Side-chain substitutions in a nanobody directed at ribosomal protein S6

A phenylalanine on one of the target's helices, immediately after a lysine, was the most distinctive residue of the site, with side chains from the binder's loops and framework gathered around it. The target was ribosomal protein S6 from Methanosarcinaceae, possibly a single domain of it, and the binder was a 120-residue nanobody. All structures and binding effects described here were computed, and would need to be confirmed by experiment.

Target sequence: MGLGSIRIRVVTNRDEILSLEHEEKAVHLAFRPSDRDLFSLVKTCPGIEILQLPASSYEGLSKFIKMFLTSSGIHLVKGDVSGHWHDLNNYFVIPSYVLEKIKELEVQGRTEKEIIEEITNLRKISPDMVLHLLHSSFLTSCPERPGMNNINRF

Starting nanobody sequence: QVQLQESGGGLVQAGGSLRLSCAASGRTEYIILYAWFRQTPGKEREFVAAIDSKGDETLYADSVKGRLTISRGNAKNTVSLQMNVLKPDDTAVYYCAAFSKSPDDLSLYWGQGTQVTVSS

Co-folded model of the target and the binder:
């Protein structure tokens, strides 16, 4: 059994927040969110696990809002989506071969720095995202039963 | 629904100490974070300190670092604010806040506030 892909819902404006699927687990905000936007996001997607923000938006978060998000069980990731994230339904996809490569390098005893360098050279995935994946259950016990609204389910 | 009740406010001389307490009741199992805020008349509420529900992480405003300490209280569902070396500028109404995140909802709850007055 191989690792499944990870799908990140890309949100381009605050009006989209209220229309997100309740089951969204990973979200990228392609705009600078207010505190209210972030409260709305967590309320709309209470099962959210990953929130990615561009560096400028990430640096603009207060220490309090960062603590709120992490206390909510959300891992904050600095990063951007590159190229086309325009599959059906506005998702950026981390392919399964990337996840498999990360696990392979970890099993080989490579350091976190070495893994980050190799993966970011392989694909445009942020260093923070690679680090999160290394420490998450996606690599160690990934039973590929996420919410089934991902396009890969077809 | 969560109810918050503050206690421990009062009048104290500069350099003195007070211990504020906040007790949560109701649906407390979903509380993820407790915080203290304070407010002087004519100003917005100001963040003071926060602690996660497990008591593992704390955060302080720069203006209170080293003087005020947030901790989980001895009783279940309580949080305390130990306030040392108090200054007249610390005079305010102190509010306890709790963030509650259930699978279906996110809510912010406030207590009624407790007055702290620091005389010079």
């Amino acid at each position: 059994m191989g690792l499944g892909s990870i799908r990140i819902r890309v949100v381009t404006n605050r009006d989209e927040i209220l229309s997100l699927e309740h089951e969204e687990k990973a979200v990228h905000l392609a705009f600078r969110p207010s505190d209210r936007d972030l409260f709305s996001l967590v309320k709309t997607c209470p099962g959210i696990e990953i929130l990615q923000l561009p560096a400028s938006s990430y640096e603009g978060l207060s220490k309090f809002i960062k603590m709120f998000l992490t206390s909510s069980g959300i891992h904050l990731v600095k990063g951007d989506v590159s190229g086309h994230w325009h599959d059906l339904n506005n998702y950026f996809v981390i392919p399964s071969y990337v996840l498999e490569k990360i696990k392979e390098l970890e099993v080989q005893g490579r350091t976190e720095k070495e893994i980050i360098e190799e993966i970011t050279n392989l694909r445009k995935i942020s260093p923070d995202m690679v680090l999160h994946l290394l420490h998450s259950s996606f690599l160690t016990s990934c039973p590929e039963r996420p919410g089934m609204n991902n396009i890969n389910r077809f | 629904q969560v109810q918050l009740q503050e206690s421990g406010g009062g009048l104290v001389q500069a350099g003195g100490s007070l211990r504020l307490s906040c007790a949560a009741s109701g649906r407390t199992e979903y509380i993820i974070l407790y915080a203290w805020f304070r407010q002087t008349p004519g100003k917005e509420r100001e963040f003071v300190a926060a602690i996660d529900s497990k008591g593992d992480e704390t955060l302080y405003a720069d203006s209170v670092k080293g003087r005020l300490t947030i901790s989980r209280g001895n009783a279940k569902n309580t949080v305390s604010l130990q306030m040392n070396v108090l200054k007249p500028d610390d005079t305010a109404v102190y509010y306890c806040a709790a963030f509650s995140k259930s699978p279906d909802d996110l809510s912010l709850y406030w207590g009624q506030g407790t007055q702290v007055t620091v005389s010079s």

Residues are numbered sequentially along each chain, not by an antibody scheme. That phenylalanine, the target's Phe64, formed a hydrophobic surface with Met67 and Phe68. In the starting model, the binder's Leu33, Phe47, Ala50, Leu59 and Phe99 covered this surface, and its Ile32 lay against the target's Ser71 and Ser72. Lys101, Asp105 and Leu106 of CDR3 engaged the target's Val42, Lys43 and Pro46. Each variant was made from the best design so far and compared with it.

1. Relative to the starting design, I51M with D104A seemed to leave predicted complex formation unaffected. In CDR2, Met51 only grazed the target's Met67, as Ile51 had. In CDR3, Ala104 lost the faint contact that Asp104 had made with the target's His22. Both positions were peripheral, which probably explains the indifference. Neither substitution was kept.

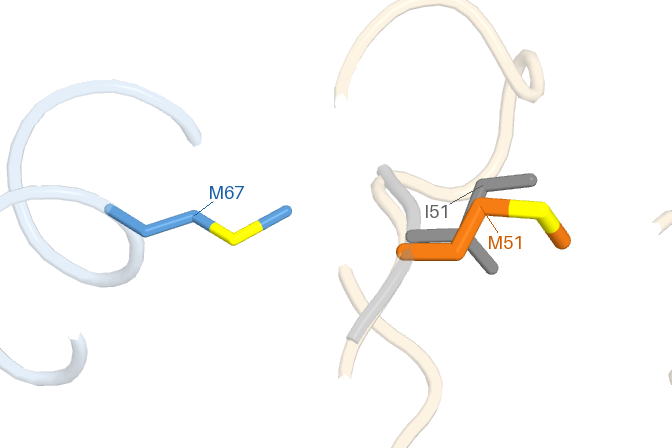
I51M beside the target's Met67, with the old side chain in gray, the new one in orange and target residues in blue. Each close-up shows one of several predicted models, with close polar atoms joined by dashes; some don't hold up in repeat predictions, and the text doesn't count them.

2. With F99V, D105N and L106F acquired in CDR3, the complex was predicted to be about as stable as before. Phe99 had reached the target's Phe39, Phe64 and Phe68, whereas the smaller Val99 reached only Phe68, and neutral Asn105 gave up the salt bridge to the target's Lys43. Phe106 added Phe39 to the leucine's packing partners, though without its backbone hydrogen bond to Lys43. Elsewhere, the binder's Phe37 met Phe64 and its Asp62 paired with the target's Lys63. Gains and losses may have cancelled, and the starting design was retained.

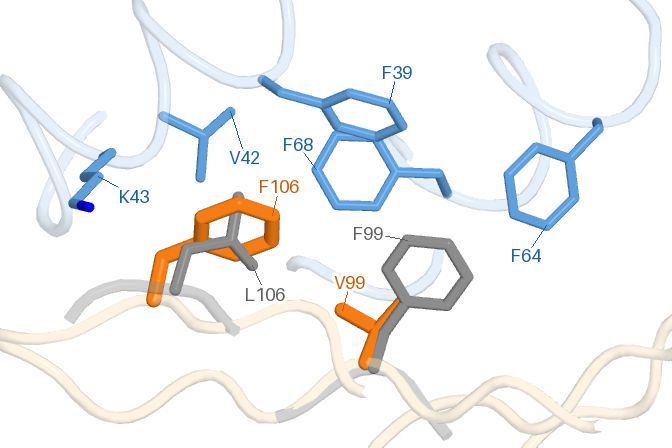
L106F and F99V with the target's Phe39, Val42, Lys43, Phe64 and Phe68.

3. When edited by L59W, K101Q and P103W, the nanobody was expected to bind less strongly. Leu59 in CDR2 had rested on the target's Lys63 and Phe64, while Lys101 had hydrogen-bonded to the backbone of the target's Pro46, a residue that the binder's Pro103 just brushed. The variant could not be placed reliably, so its contacts offered no explanation. Two bulky tryptophans and the lost charge were all possible causes, and the set was discarded.

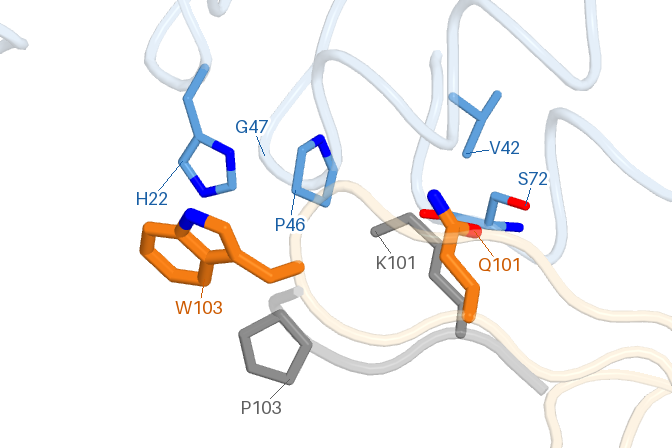
K101Q and P103W, with the variant laid onto the earlier design's pose, near the target's His22, Val42, Pro46, Gly47 and Ser72.

4. I32F with L59I strengthened predicted binding. In CDR1, Phe32 kept the isoleucine's contacts with the target's Ser71 and Ser72 and extended to Phe68, plausibly adding favorable packing between aromatic rings. Ile59 added the target's Met67 to Lys63 and Phe64, although the binder's Ala50 lost touch with that methionine. The two contributions could not be separated, and both substitutions were carried forward in the new best design so far.

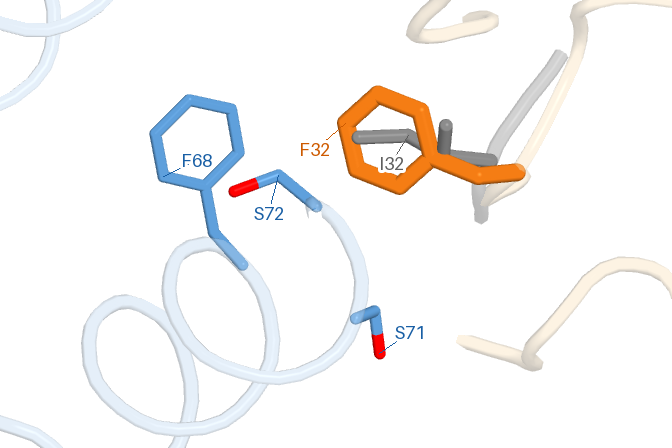
I32F with the target's Phe68, Ser71 and Ser72.

5. With K101R, S102T and L106F engineered into CDR3, the target was predicted to find the nanobody a tighter partner. Lys101 had hydrogen-bonded to the backbone of the target's Pro46 and Ser72. Arg101 kept these bonds, added one to the backbone of Ile48, and shifted its packing to Ile48 and Ile74. A guanidinium group can donate to several carbonyl oxygens at once, which probably suited this pocket. Thr102 only skimmed Pro46, and Phe106 reproduced the leucine's contacts with the target's Val42, Lys43 and Phe68. Arginine made the most visible difference but was not tested alone, and all three substitutions were adopted.

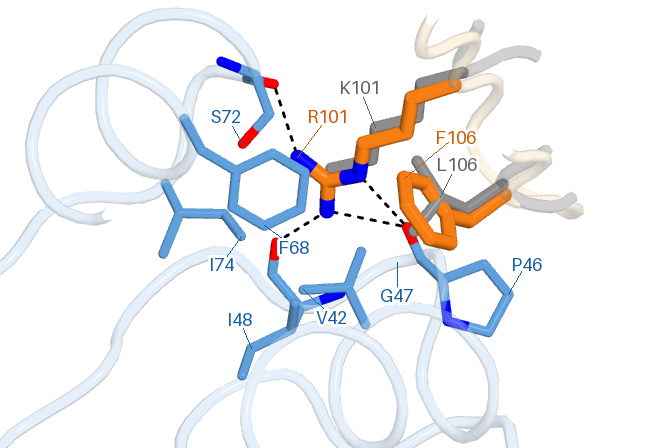
K101R and L106F with the target's Val42, Pro46, Gly47, Ile48, Phe68, Ser72 and Ile74.

6. Relative to the best design so far, F32L with R101G seemed to disfavor complex formation strongly in the model. The pair removed the ring that had lain against the target's Phe68 and the side chain that had bonded to its backbone. No dependable binding geometry emerged, so the loss could not be apportioned, although glycine clearly had nothing with which to replace the arginine's bonds. The variant was dropped.

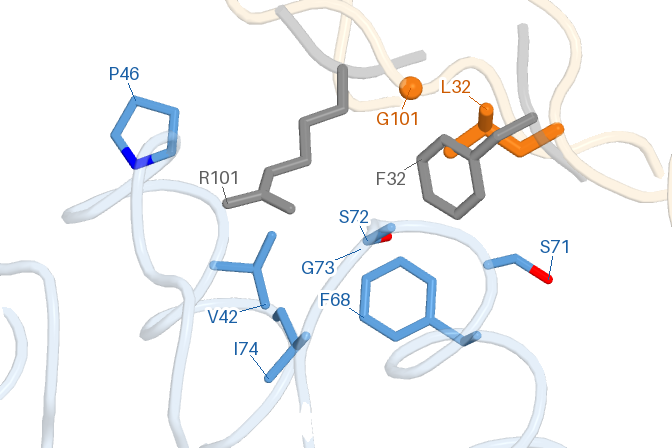
R101G and F32L with the target's Val42, Pro46, Phe68, Ser71, Ser72, Gly73 and Ile74.

7. With D52E and I59N acquired in CDR2, the modelled complex was about as stable as before. Asp52 had scarcely reached the target's Ser71, and the longer Glu52 formed a hydrogen bond to it. Polar Asn59 stayed on the target's Lys63 but left Phe64 and Met67, while the binder's Ala50 regained Met67. Either the new contacts offset the lost packing, or position 59 contributed only modestly. The substitutions were not retained.

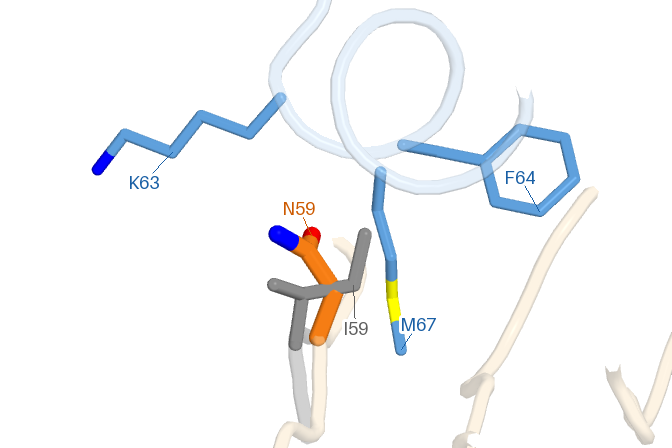
I59N with the target's Lys63, Phe64 and Met67.

8. When edited by L33G and F99L, the nanobody was expected to bind much less strongly. Leu33 in CDR1 had spanned the target's Phe64, Met67 and Phe68, and Gly33 made no persistent contact. Leu99 held Phe64 and Phe68 but lost Phe39. Neighboring contacts also rearranged, with the binder's Ile59 leaving Phe64 and its Phe106 moving from Lys43 toward Ser72 and Ile74. Because a still smaller residue at 99 had been tolerated in variant 2, albeit with different companions, a gap at position 33 was the likelier cause. The pair was rejected.

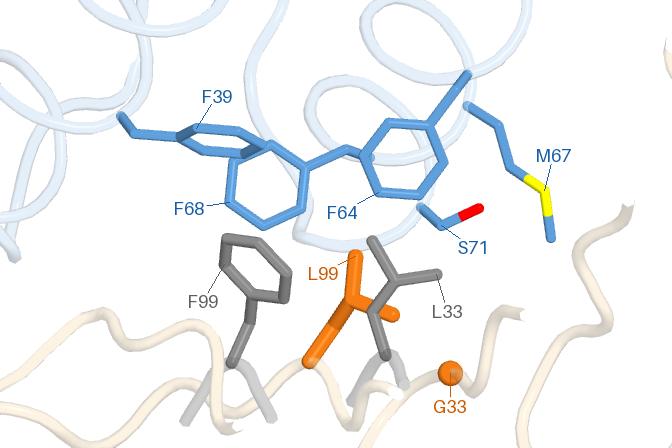
F99L and L33G with the target's Phe39, Phe64, Met67, Phe68 and Ser71.

9. A35I, F99I and D105Y together weakened predicted binding. Ile35 in CDR1 pressed on the target's Phe64, which the alanine had hardly reached, but the binder's Phe37 lost that same contact. Ile99 retained only the target's Phe68. Tyr105 forfeited the salt bridge to the target's Lys43, and the backbone of the binder's Phe106 no longer bonded to that lysine. Variant 2 had absorbed similar losses, so the difference may have lain in its compensating contacts or in crowding by Ile35 here. None of the three was kept.

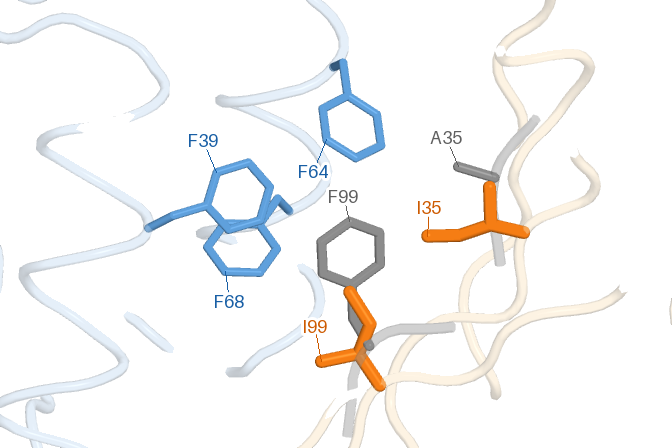
F99I and A35I with the target's Phe39, Phe64 and Phe68.

10. With R101Y and F106A engineered into CDR3, the target was predicted to find the nanobody a far looser partner. Tyrosine lacked the arginine's charge and multiple hydrogen-bond donors, and alanine was presumably too short to cover the target's Val42, Lys43 and Phe68 as Phe106 had. These explanations rested on chemistry alone, because the position of the variant on the target was uncertain. It was set aside.

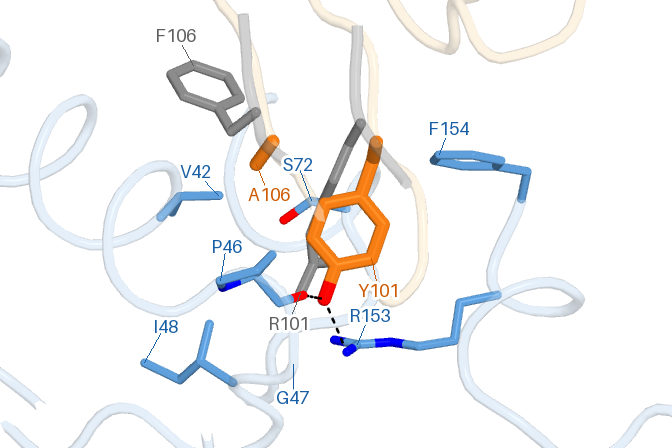
R101Y and F106A with the target's Val42, Pro46, Gly47, Ile48, Ser72, Arg153 and Phe154.

11. Relative to the best design so far, L33V, R101M and F106W seemed to disfavor predicted complex formation by a wide margin. The nanobody moved to another surface, with Val33 on the target's Leu88, Met101 on its Pro95 and Arg123, and Trp106 on its Gly83 and Phe92. The salt bridge from the binder's Asp105 to Lys43 disappeared. The new contacts probably reflected loss of the original fit, with several central side chains altered at once, and the variant was not pursued.

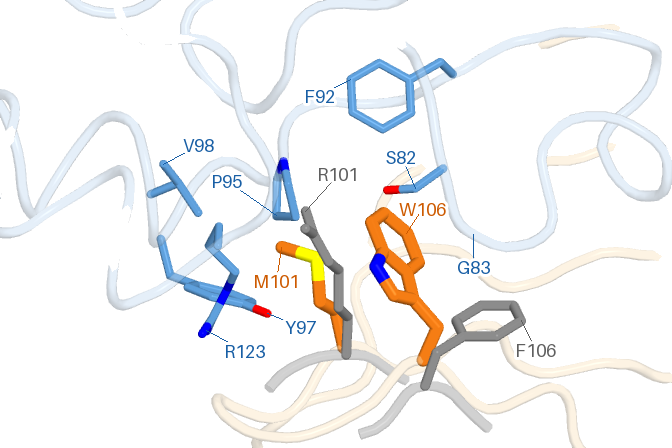
R101M and F106W, with the old binder laid onto the new pose, near the target's Gly83, Phe92, Pro95, Tyr97 and Arg123.

12. With I59L and F99Y acquired, the complex was predicted to be more stable. Leu59, a return to the starting residue, touched the target's Lys63, Phe64 and Met67 just as isoleucine had. Tyr99 kept an aromatic ring against the target's Phe64 and Phe68 but no longer reached Phe39. The binder's Ala50 gained Met67, and its Phe37 lost Phe64. These exchanges did not obviously account for the improvement. Both substitutions entered the best design so far.

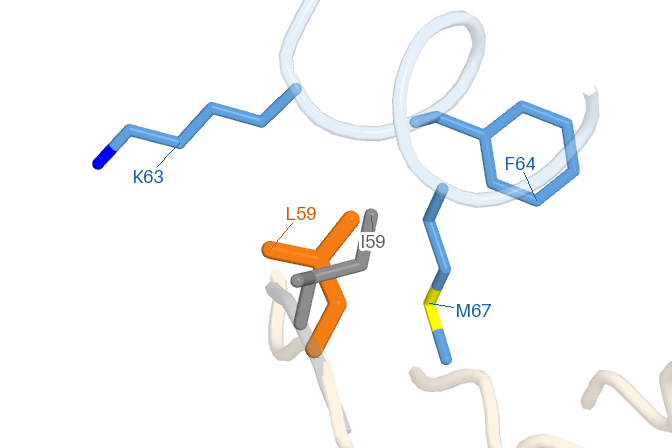
I59L with the target's Lys63, Phe64 and Met67.

13. When edited by D52N, K54R and D104Y, the nanobody was expected to bind about as strongly. In CDR2, Asn52 remained at the fringe of the target's Met67 and Ser71, and neither residue at 54 made lasting contact. Tyr104 brushed the target's Pro46 and lost the aspartate's faint contact with His22. Changes of charge and size apparently mattered little at these edge positions, and they were not carried forward.

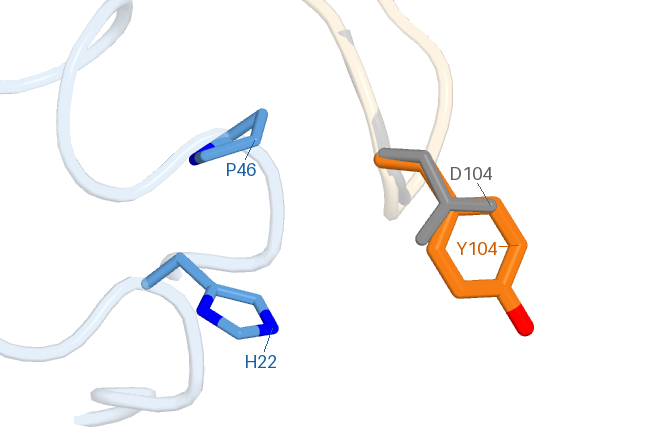
D104Y with the target's His22 and Pro46.

14. F32L with D104K greatly weakened predicted binding. Leu32 held only the target's Ser72, giving up Phe68 and Ser71. Lys104 made a backbone hydrogen bond to the target's His22, but the bond between the backbones of the binder's Pro103 and the target's Gly47 was lost. Renewed packing of the binder's Phe37 on Phe64 and Tyr99 on Phe39 did not compensate. Position 104 had tolerated alanine and tyrosine, so loss of the ring at 32 was the likelier cause, although the lysine may also have disturbed CDR3. The pair was discarded.

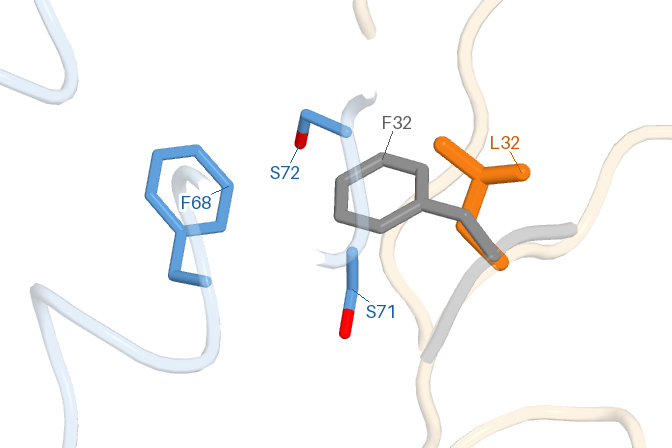
F32L with the target's Phe68, Ser71 and Ser72.

15. With L59V and R101Y engineered into the nanobody, the target was predicted to find it a much looser partner. The shorter Val59 lost the target's Phe64. Tyr101 kept a hydrogen bond to the backbone of the target's Pro46 and gained one to Arg145, but lost the bonds to Ile48 and Ser72 and the packing on Ile74. Since variant 7 had given up Phe64 at position 59 without evident cost, removal of the arginine was the more probable cause. Neither substitution was kept.

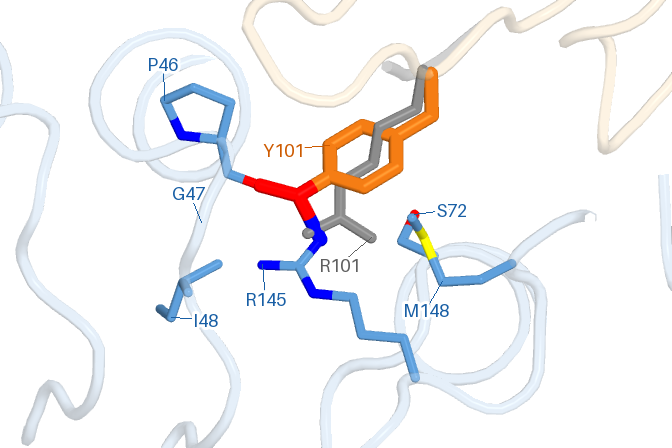
R101Y, with the old binder laid onto the new pose, near the target's Pro46, Gly47, Ile48, Ser72, Arg145 and Met148.

Variant 12 was the best design overall, with a confidently modelled interface and far better predicted binding than the starting nanobody. It carried I32F, F99Y, K101R, S102T and L106F, with position 59 restored to leucine.

Final nanobody sequence: QVQLQESGGGLVQAGGSLRLSCAASGRTEYIFLYAWFRQTPGKEREFVAAIDSKGDETLYADSVKGRLTISRGNAKNTVSLQMNVLKPDDTAVYYCAAYSRTPDDFSLYWGQGTQVTVSS

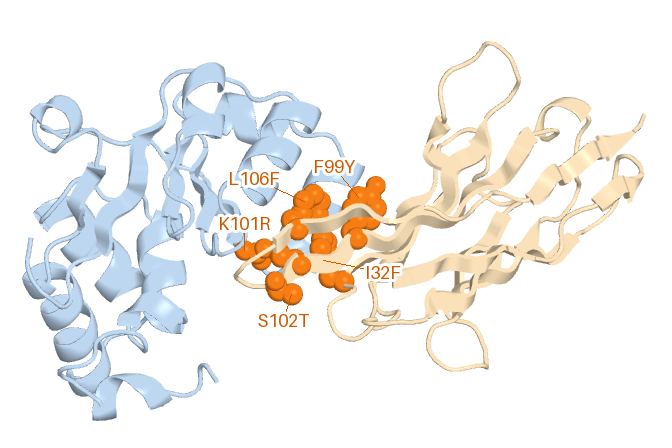
The whole final complex, with the target in pale blue, the binder in pale orange and the side chains that differ from the start as orange spheres.

The predictions favored a binder that combined hydrophobic cover of the target's Phe64, Met67 and Phe68 with hydrogen bonds to the backbone at Pro46, Ile48 and Ser72. On the binder, this meant phenylalanine at 32, leucine at 33, preferably an aromatic ring at 99, arginine at 101, and phenylalanine or leucine at 106 against the target's Val42, Lys43 and Phe68. Leucine or isoleucine suited position 59, while 51, 52 and 54 appeared permissive, as did 104 with the possible exception of lysine. Substitutions were always combined, so these assignments remained inferences. The predictions argued against shrinking 32, 33 or 106, against the tryptophans tried at 59, 103 and 106, and most consistently against an uncharged residue at 101, which accompanied weaker predicted binding every time it was tried.